# Shaping a minibinder for a bacterial ACT domain protein

An arginine on a loop, with its long stem and positively charged tip, is the landmark of this site. Beside it lie a helix and a strand that offer hydrophobic side chains and hydrogen-bonding groups. The target is the UPF0735 ACT domain-containing protein HMPREF9161_00380 from Bacillota.

Target sequence: MGIDMNGVYLVREEILPKSIRKTILAKEMIHRGEVLTVNEAVAKANLSRSAYYKYKDYVFPFFEATRDKIITLSLSIRRQSGVLRDVLGVIAAAEGNVMTVNQGLPMQGTARVDIAVETIYLKGDLQALMDGINRVAGVERLEVIAQS

Starting 93-residue minibinder: MSKEEEINLKVEEIIAIAKYRKGPLVTRNIPFGNLKIAIKILKLAENVFKISFFDADDLSEPLKIVEINLKDSYASQQKAVKKVLTEVIAILQ

A model of the two together, with the target as the first chain:
């Protein structure tokens, strides 16, 4: 039994050192397209370039279902191989971030599936995403529900 | 659908959830029959995921954990996840 050198932990943002919080902010600005370069991101975050590169590969934003940019997609799907996988693939191709998947009990070979999707980075609009999901074989009903 | 077929479908779905999520994320509920199973998936590296299985009513510690690497054959990934899911089902019955 050796020392665990590969631990990853979840910590709340408010206890992070300022330089780490600023690194996360800079990464988000670049990802959202609010800035084009690392230099712009670190300047806006009041962070040195050296600190950014020191931390950038070790810290990541964490998204929870309670964020305002999260929607719930409610689907009726056939209980067969490939259907949920293909739905998730369409969401991923659109740059939606799947936060939770909750499946109901199957009824007559179908089941309700609720997928919480973070849409902050979504390519295209929500209607395009829904059209893509509706084209997946085995999807029988799809609607958008506000974050519960 | 037989119990075995349902387990195989859930294994496929769990791997798909791990594959298509971006960044570290908690996935709350993957029900199996009347059992309440919750899963947390942590991305450890580009292709490596830690999948922790919980009683959905008690998220204080995992019942079982499995790691998968998407570079492994899909059959190997399925076998690893199926073994652990089967153990979790046995614990919760």
């Amino acid at each position: 039994m050796g020392i665990d050198m590969n631990g990853v932990y979840l910590v709340r943002e408010e206890i992070l050192p300022k330089s780490i919080r600023k690194t996360i902010l800079a990464k988000e600005m670049i990802h959202r397209g609010e800035v084009l370069t690392v230099n712009e991101a670190v300047a806006k975050a009041n962070l040195s370039r050296s600190a950014y590169y020191k931390y950038k590969d070790y810290v990541f934003p964490f998204f929870e279902a309670t964020r305002d940019k999260i929607i719930t997609l409610s689907l009726s799907i056939r209980r067969q191989s490939g259907v949920l996988r293909d739905v998730l693939g369409v969401i991923a191709a659109a740059e939606g971030n799947v936060m939770t998947v909750n499946q109901g009990l199957p009824m007559q070979g179908t089941a309700r599936v609720d997928i919480a999707v973070e849409t902050i980075y979504l390519k295209g609009d929500l209607q395009a995403l829904m059209d893509g999901i509706n084209r997946v074989a085995g999807v029988e009903r799809l609607e958008v529900i506000a974050q519960s | 659908m037989s119990k075995e077929e349902e387990i195989n479908l859930k294994v496929e779905e769990i791997i798909a959830i791990a594959k298509y999520r971006k960044g570290p994320l908690v996935t709350r509920n993957i029900p199996f029959g009347n059992l309440k199973i919750a899963i947390k998936i942590l991305k450890l590296a580009e292709n490596v995921f830690k999948i922790s299985f919980f009683d959905a009513d008690d998220l204080s510690e995992p019942l079982k954990i499995v790691e998968i690497n998407l570079k492994d054959s899909y059959a190997s990934q399925q076998k690893a996840v199926k073994k652990v899911l089967t153990e979790v089902i046995a614990i919760l019955q």

All structures here are computed, and the effect of each mutation is inferred from them rather than measured. Each mutant is built on and compared with the best design so far, called the reference. Mutations are always in the binder.

## 1. Ala38Gln

Ala38, on the binder's second strand, has no steady contact with the target. Which way does glutamine move binding?

Result: Sharply downward, in the prediction. The binder can no longer be placed reliably. Contacts do not explain this, though the larger side chain might disturb the binder's own fold.

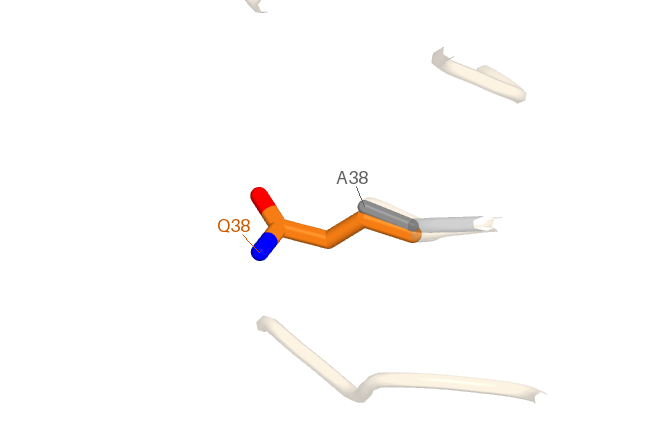
Ala38Gln is overlaid on the reference pose, old side chain gray and new orange, with no target residue (blue in other close-ups) near enough to draw. In every panel, a dashed line is a polar contact in that particular model; the description keeps to bonds found in a majority of the models.

## 2. Glu13Gly

Glu13, on the binder's first helix, forms a salt bridge with target Arg79, rests against target Leu84 and hydrogen-bonds to target Gln103. What should we expect from glycine?

Result: Probably much weaker binding, with no dependable pose predicted. Glycine removes the side chain behind all those contacts and may also loosen the helix.

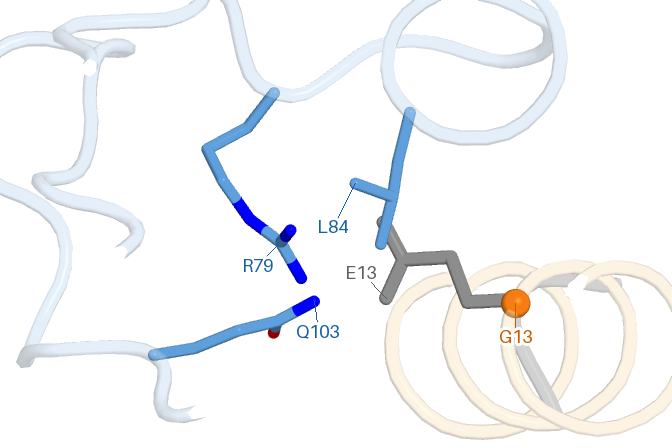
Glu13Gly is overlaid on the reference pose beside target Arg79, Leu84 and Gln103.

## 3. Leu25Ile

Leu25, on the binder's first strand, lies against target Met99. Is binding tighter, looser or the same with isoleucine?

Result: Tighter, as modelled, and this mutant becomes the reference. Ile25 only grazes target Met99, and the pose shifts. Binder Lys22 loses its salt bridge to target Glu95, and binder Pro24 leaves target Phe60. These losses do not explain the gain, but isoleucine's branched shape generally suits strands.

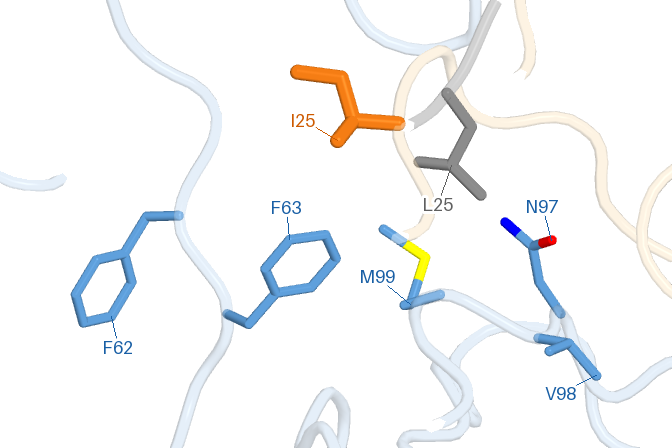
Leu25Ile appears with target Phe62, Phe63, Asn97, Val98 and Met99.

## 4. Glu13Arg

In the shifted pose, binder Glu13 retains just its contact with target Leu84. Is arginine predicted to improve on the reference?

Result: No, it is a large step backward, and the pose becomes uncertain. A longer, positive side chain is plausibly a poor fit near target Leu84 and Arg79.

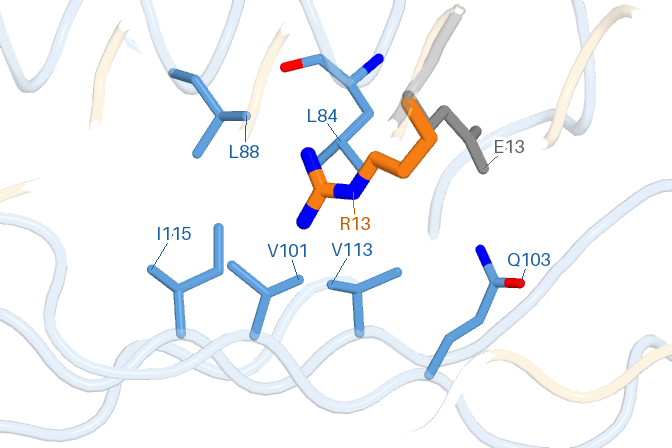
Glu13Arg is overlaid on the reference pose among target residues including Leu84, Leu88, Val101 and Gln103.

## 5. Ala16Asp

Ala16, on the binder's first helix, sits against target Arg85. Does aspartate reduce binding?

Result: Yes, predicted binding falls steeply, and no convincing pose emerges. Although aspartate could in principle pair with arginine, this spot may be too enclosed for a larger, charged group.

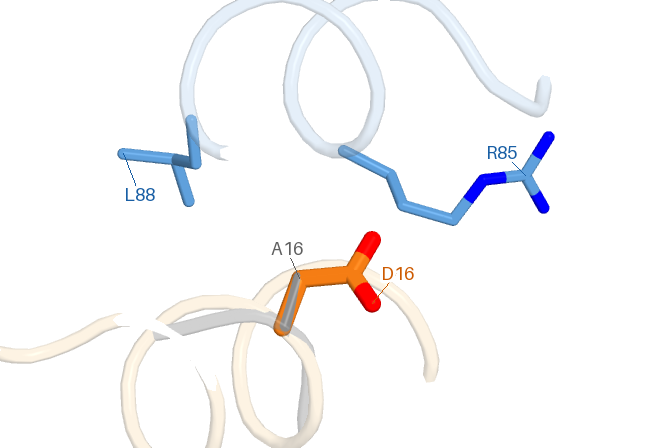
Ala16Asp is overlaid on the reference pose near target Arg85 and Leu88.

## 6. Glu6Gln and Arg28Leu

Glu6, on the binder's first helix, forms a salt bridge with target Arg79. Arg28, on its first strand, brushes target Val101 and Asn102. Does this pair of mutations improve binding, or is it a liability?

Result: It greatly improves predicted binding, and both mutations enter the reference. Gln6 makes no steady contact, while Leu28 lightly meets target Val101 and Gln103. Binder Glu13 regains its salt bridge with target Arg79, and binder Arg21 leaves target Val98. Freeing the target's arginine for Glu13 may help, as may removing a charge beside target Val101, but neither mutation can be credited alone.

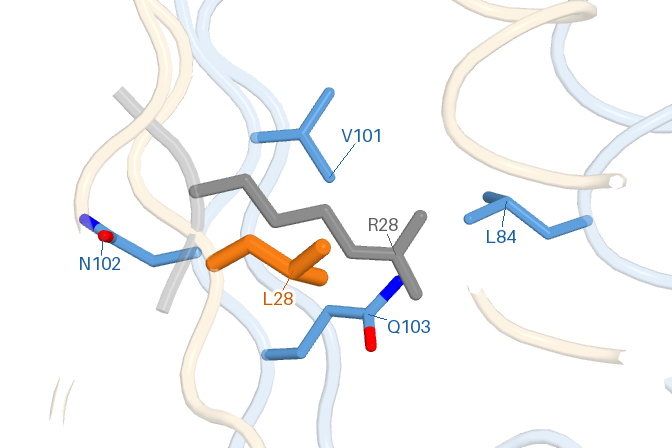
Arg28Leu appears with target Leu84, Val101, Asn102 and Gln103.

## 7. Lys10Tyr

Lys10, on the binder's first helix, hydrogen-bonds to target Gln103 and lies near the likewise positive target Arg79. In which direction does tyrosine take binding?

Result: Upward, by prediction, so Tyr10 joins the reference. It touches both target residues only lightly. As the pose shifts, binder Lys22 settles against target Glu95 but loses a backbone hydrogen bond to target Asn97, and binder Ile17 eases off target Val101. Relief of charge repulsion is a likely reason for the gain.

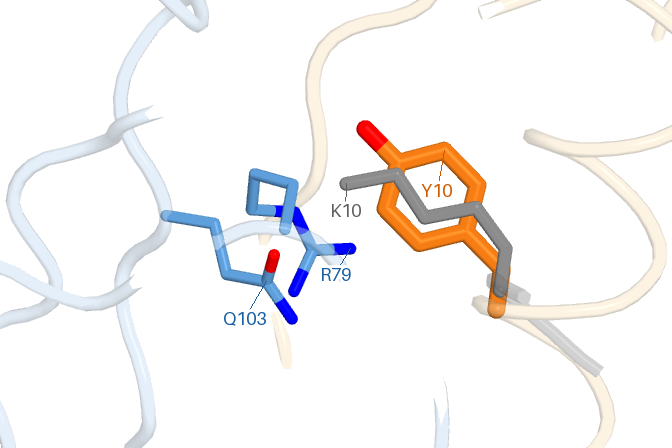
Lys10Tyr appears with target Arg79 and Gln103.

## 8. Glu13Asn

Binder Glu13 again engages target Arg79, Leu84 and Gln103. What is the expected outcome with asparagine?

Result: Probably diminished binding, according to the model. Asn13 keeps only the contact with target Leu84. Binder Ile17 returns to target Val101, but binder Leu9, Ile30 and Pro31 lose some packing. Together with the glycine and arginine mutants, this suggests that glutamate's negative charge and reach matter here.

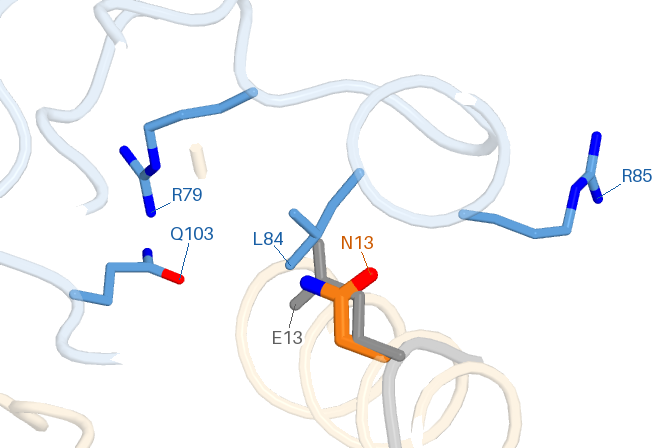
Glu13Asn appears with target Arg79, Leu84, Arg85 and Gln103.

## 9. Tyr10Gln and Pro31Val

Binder Tyr10 skims target Arg79 and Gln103, while Pro31, on the binder's first strand, rests on target Gln103, Gly104 and Leu105. What is the verdict on these mutations: tighter, looser or the same?

Result: About the same predicted binding, so the reference stays. Gln10 hydrogen-bonds to target Gln103, Val31 keeps only target Leu105, and binder Ile17 regains target Val101. The gains and losses may cancel.

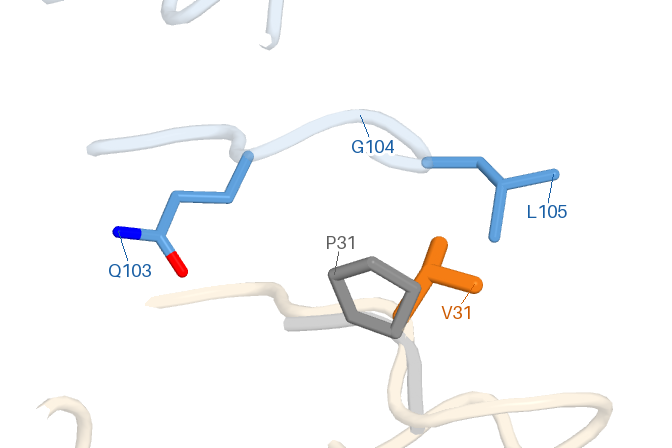
Pro31Val appears with target Gln103, Gly104 and Leu105, the old binder overlaid on the new pose.

## 10. Met1Gly

Met1, in the loop that begins the binder, leans on target Arg79. Is glycine predicted to be an improvement?

Result: No, it is roughly equal and is not kept. Gly1 has no steady target contact, suggesting that the methionine contributes little.

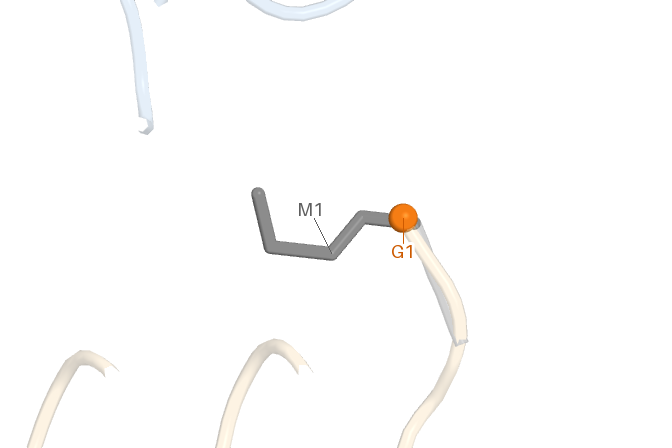
Met1Gly appears with the old binder overlaid on the new pose and no target residue near enough to draw.

## 11. Tyr10Leu and Ile17Leu

On the binder's first helix, Tyr10 grazes target Arg79 and Gln103, and Ile17 grazes target Leu88 and Val101. Do leucines here reduce binding?

Result: No, predicted binding holds, and the reference is unchanged. Leu10 keeps the same light contacts, and Leu17 sits more closely against its partners. Binder Val26 and Leu28 gain contact with target Met99 and Gln103, respectively, without a net benefit. Position 10 seems to accept various uncharged side chains.

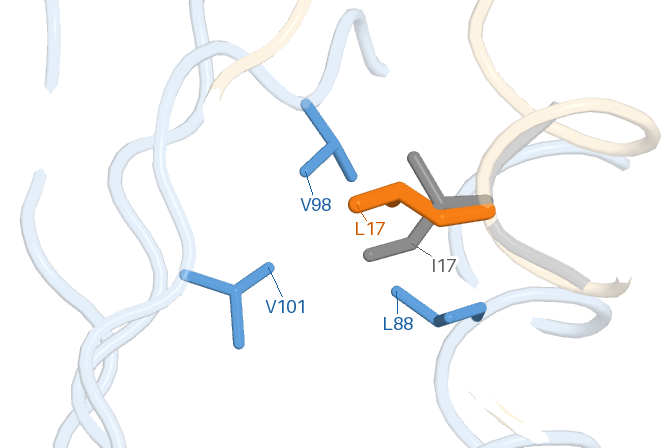
Ile17Leu appears with target Leu88, Val98 and Val101.

## 12. Leu9Arg and Glu12Pro

On the binder's first helix, Leu9 lies against target Arg79 and Gln80. Binder Glu12 rests on target Ser81 and hydrogen-bonds to it and to the backbone of target Gly82. Are these mutations an improvement or a liability?

Result: A severe liability, as computed. The pose shifts and Pro12 has no steady contact. Arg9 touches target Arg79 and hydrogen-bonds to its backbone, but brings like charges together. Repulsion, lost hydrogen bonds or proline's distortion of the helix could each be responsible.

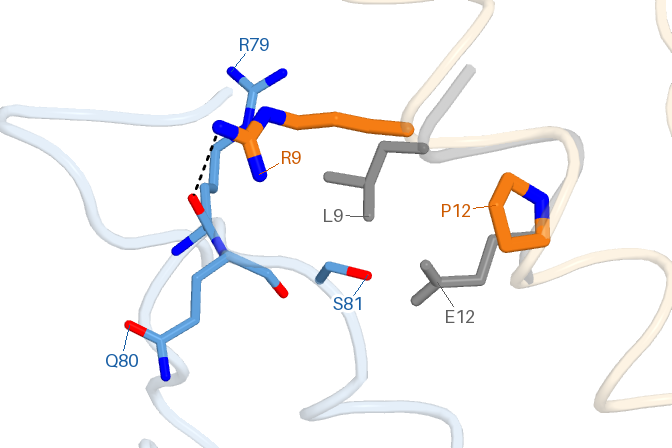
Leu9Arg and Glu12Pro appear with target Arg79, Gln80 and Ser81, the old binder overlaid on the new pose.

## 13. Thr27Ile

Thr27, on the binder's first strand, forms backbone-to-backbone hydrogen bonds with target Met99 and Val101. Which way does isoleucine move binding?

Result: Predicted binding shows no clear change, and the reference stays. Ile27 preserves the same bonds, presumably because they need only the backbone and both residues suit a strand.

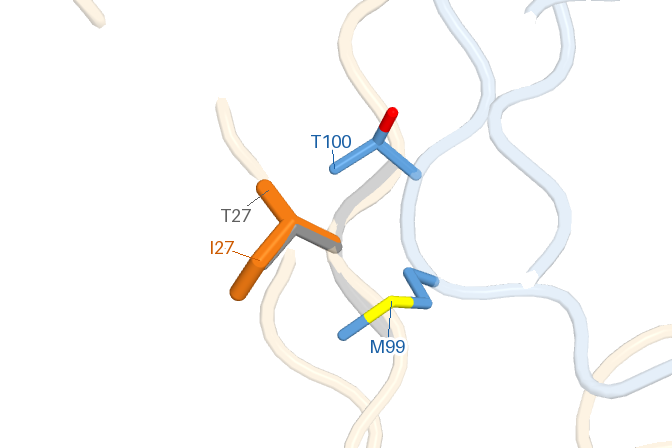
Thr27Ile appears with target Met99 and Thr100, the old binder overlaid on the new pose.

## 14. Leu9Ala

Binder Leu9 nestles against target Arg79 and Gln80. What should we expect from alanine?

Result: Probably far weaker binding, the prediction says. Ala9 hardly reaches target Arg79. Binder Met1 gains contact with target Gln80, and binder Glu12 forms a salt bridge with target Arg85, but these do not compensate. Since alanine suits helices, the likelier cause is lost nonpolar bulk against the target's loop.

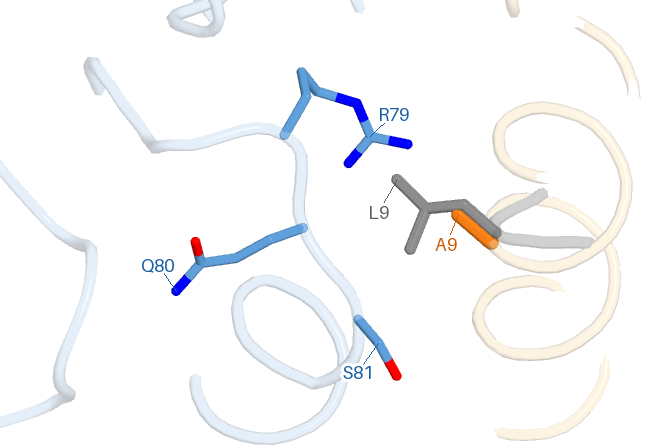
Leu9Ala appears with target Arg79, Gln80 and Ser81.

## 15. Lys22Gly and Val26Trp

Lys22, in a binder loop, lies along target Ala92, Glu95 and Asn97, forming a salt bridge with the glutamate. Val26, on the binder's first strand, meets target Val98. Is the mutant tighter, looser or the same?

Result: Much looser, as modelled. Gly22 merely brushes target Asn97, and Trp26 rests on target Thr100 instead of Val98. The lost lysine contacts, tryptophan's bulk or both may be to blame.

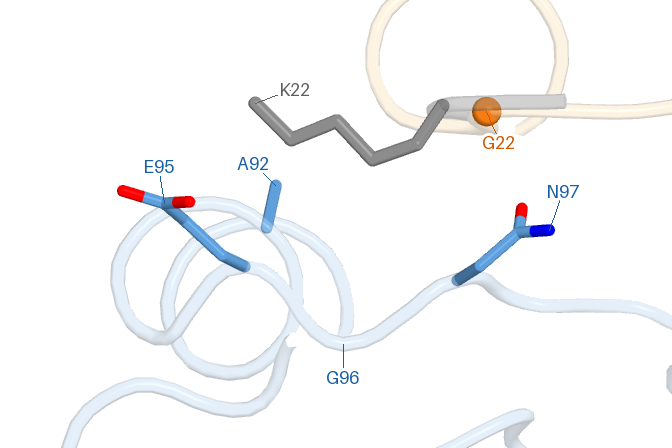
Lys22Gly appears with target Ala92, Glu95, Gly96 and Asn97.

## 16. Leu28Phe

Leu28, on the binder's first strand, now sits against target Val101. Is phenylalanine predicted to improve on the reference?

Result: No, it is roughly equal and is not kept. Phe28 reaches target Leu84 as well as Val101. Target Gln103 gains packing and a hydrogen bond with binder Tyr10, but loses its bond to binder Glu13 and its contact with binder Ile30. The ring appears to fit at the price of an even trade.

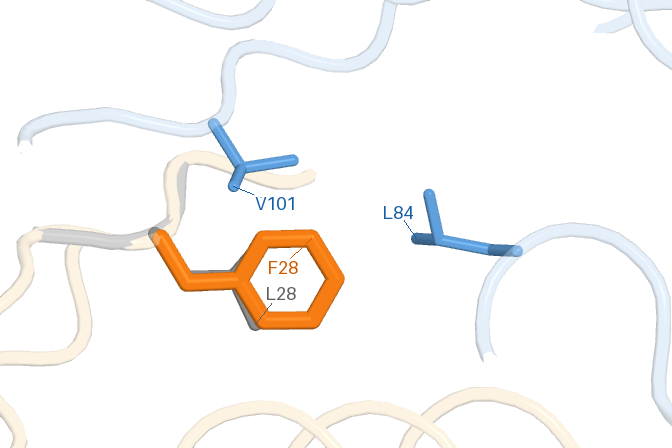
Leu28Phe appears with target Leu84 and Val101, the old binder overlaid on the new pose.

## What this target wants

The best design is mutant 7, which carries Glu6Gln, Lys10Tyr, Leu25Ile and Arg28Leu. It is predicted to bind far better than the starting design, with a confidently modelled interface.

Final sequence: MSKEEQINLYVEEIIAIAKYRKGPIVTLNIPFGNLKIAIKILKLAENVFKISFFDADDLSEPLKIVEINLKDSYASQQKAVKKVLTEVIAILQ

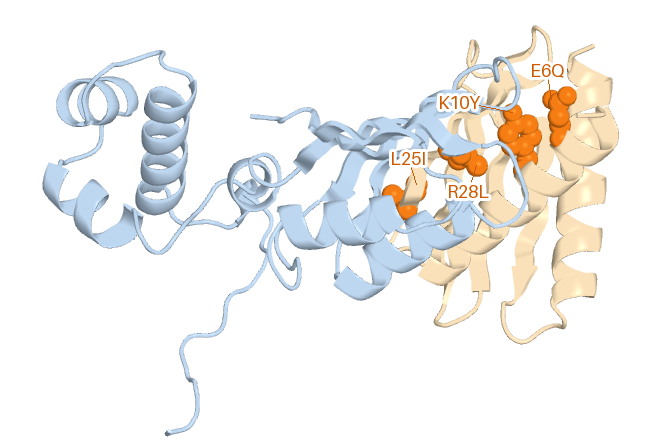
The final complex shows the target in pale blue and the binder in pale orange, with side chains that differ from the start as orange spheres.

The predictions favor a binder helix that complements the target's Arg79 loop. That means leucine's bulk at binder position 9, an uncharged residue at 10, and glutamate at 13 to reach target Arg79 and Gln103. Binder Glu12 adds hydrogen bonds to the loop. Further along, the binder's small Ala16 fits against target Arg85, its Tyr20 covers target Leu88, Gly89 and Ala92, and its Lys22 pairs with target Glu95. Glu12 and Lys22 are tested only in double mutants, and Tyr20 is untested.

They also favor a binder strand paired with the target's strand through the backbones of binder residues 27 and 29. Isoleucine is preferred to leucine at 25, threonine or isoleucine serves at 27, and leucine or phenylalanine fits at 28.

The predictions argue against positive charge near target Arg79, shortening binder Leu9 or Glu13, and placing aspartate at binder position 16. Proline at 12, glycine at 22 and tryptophan at 26 are suspect, though none is tested alone. Even binder Ala38, which has no steady target contact, tolerates glutamine poorly.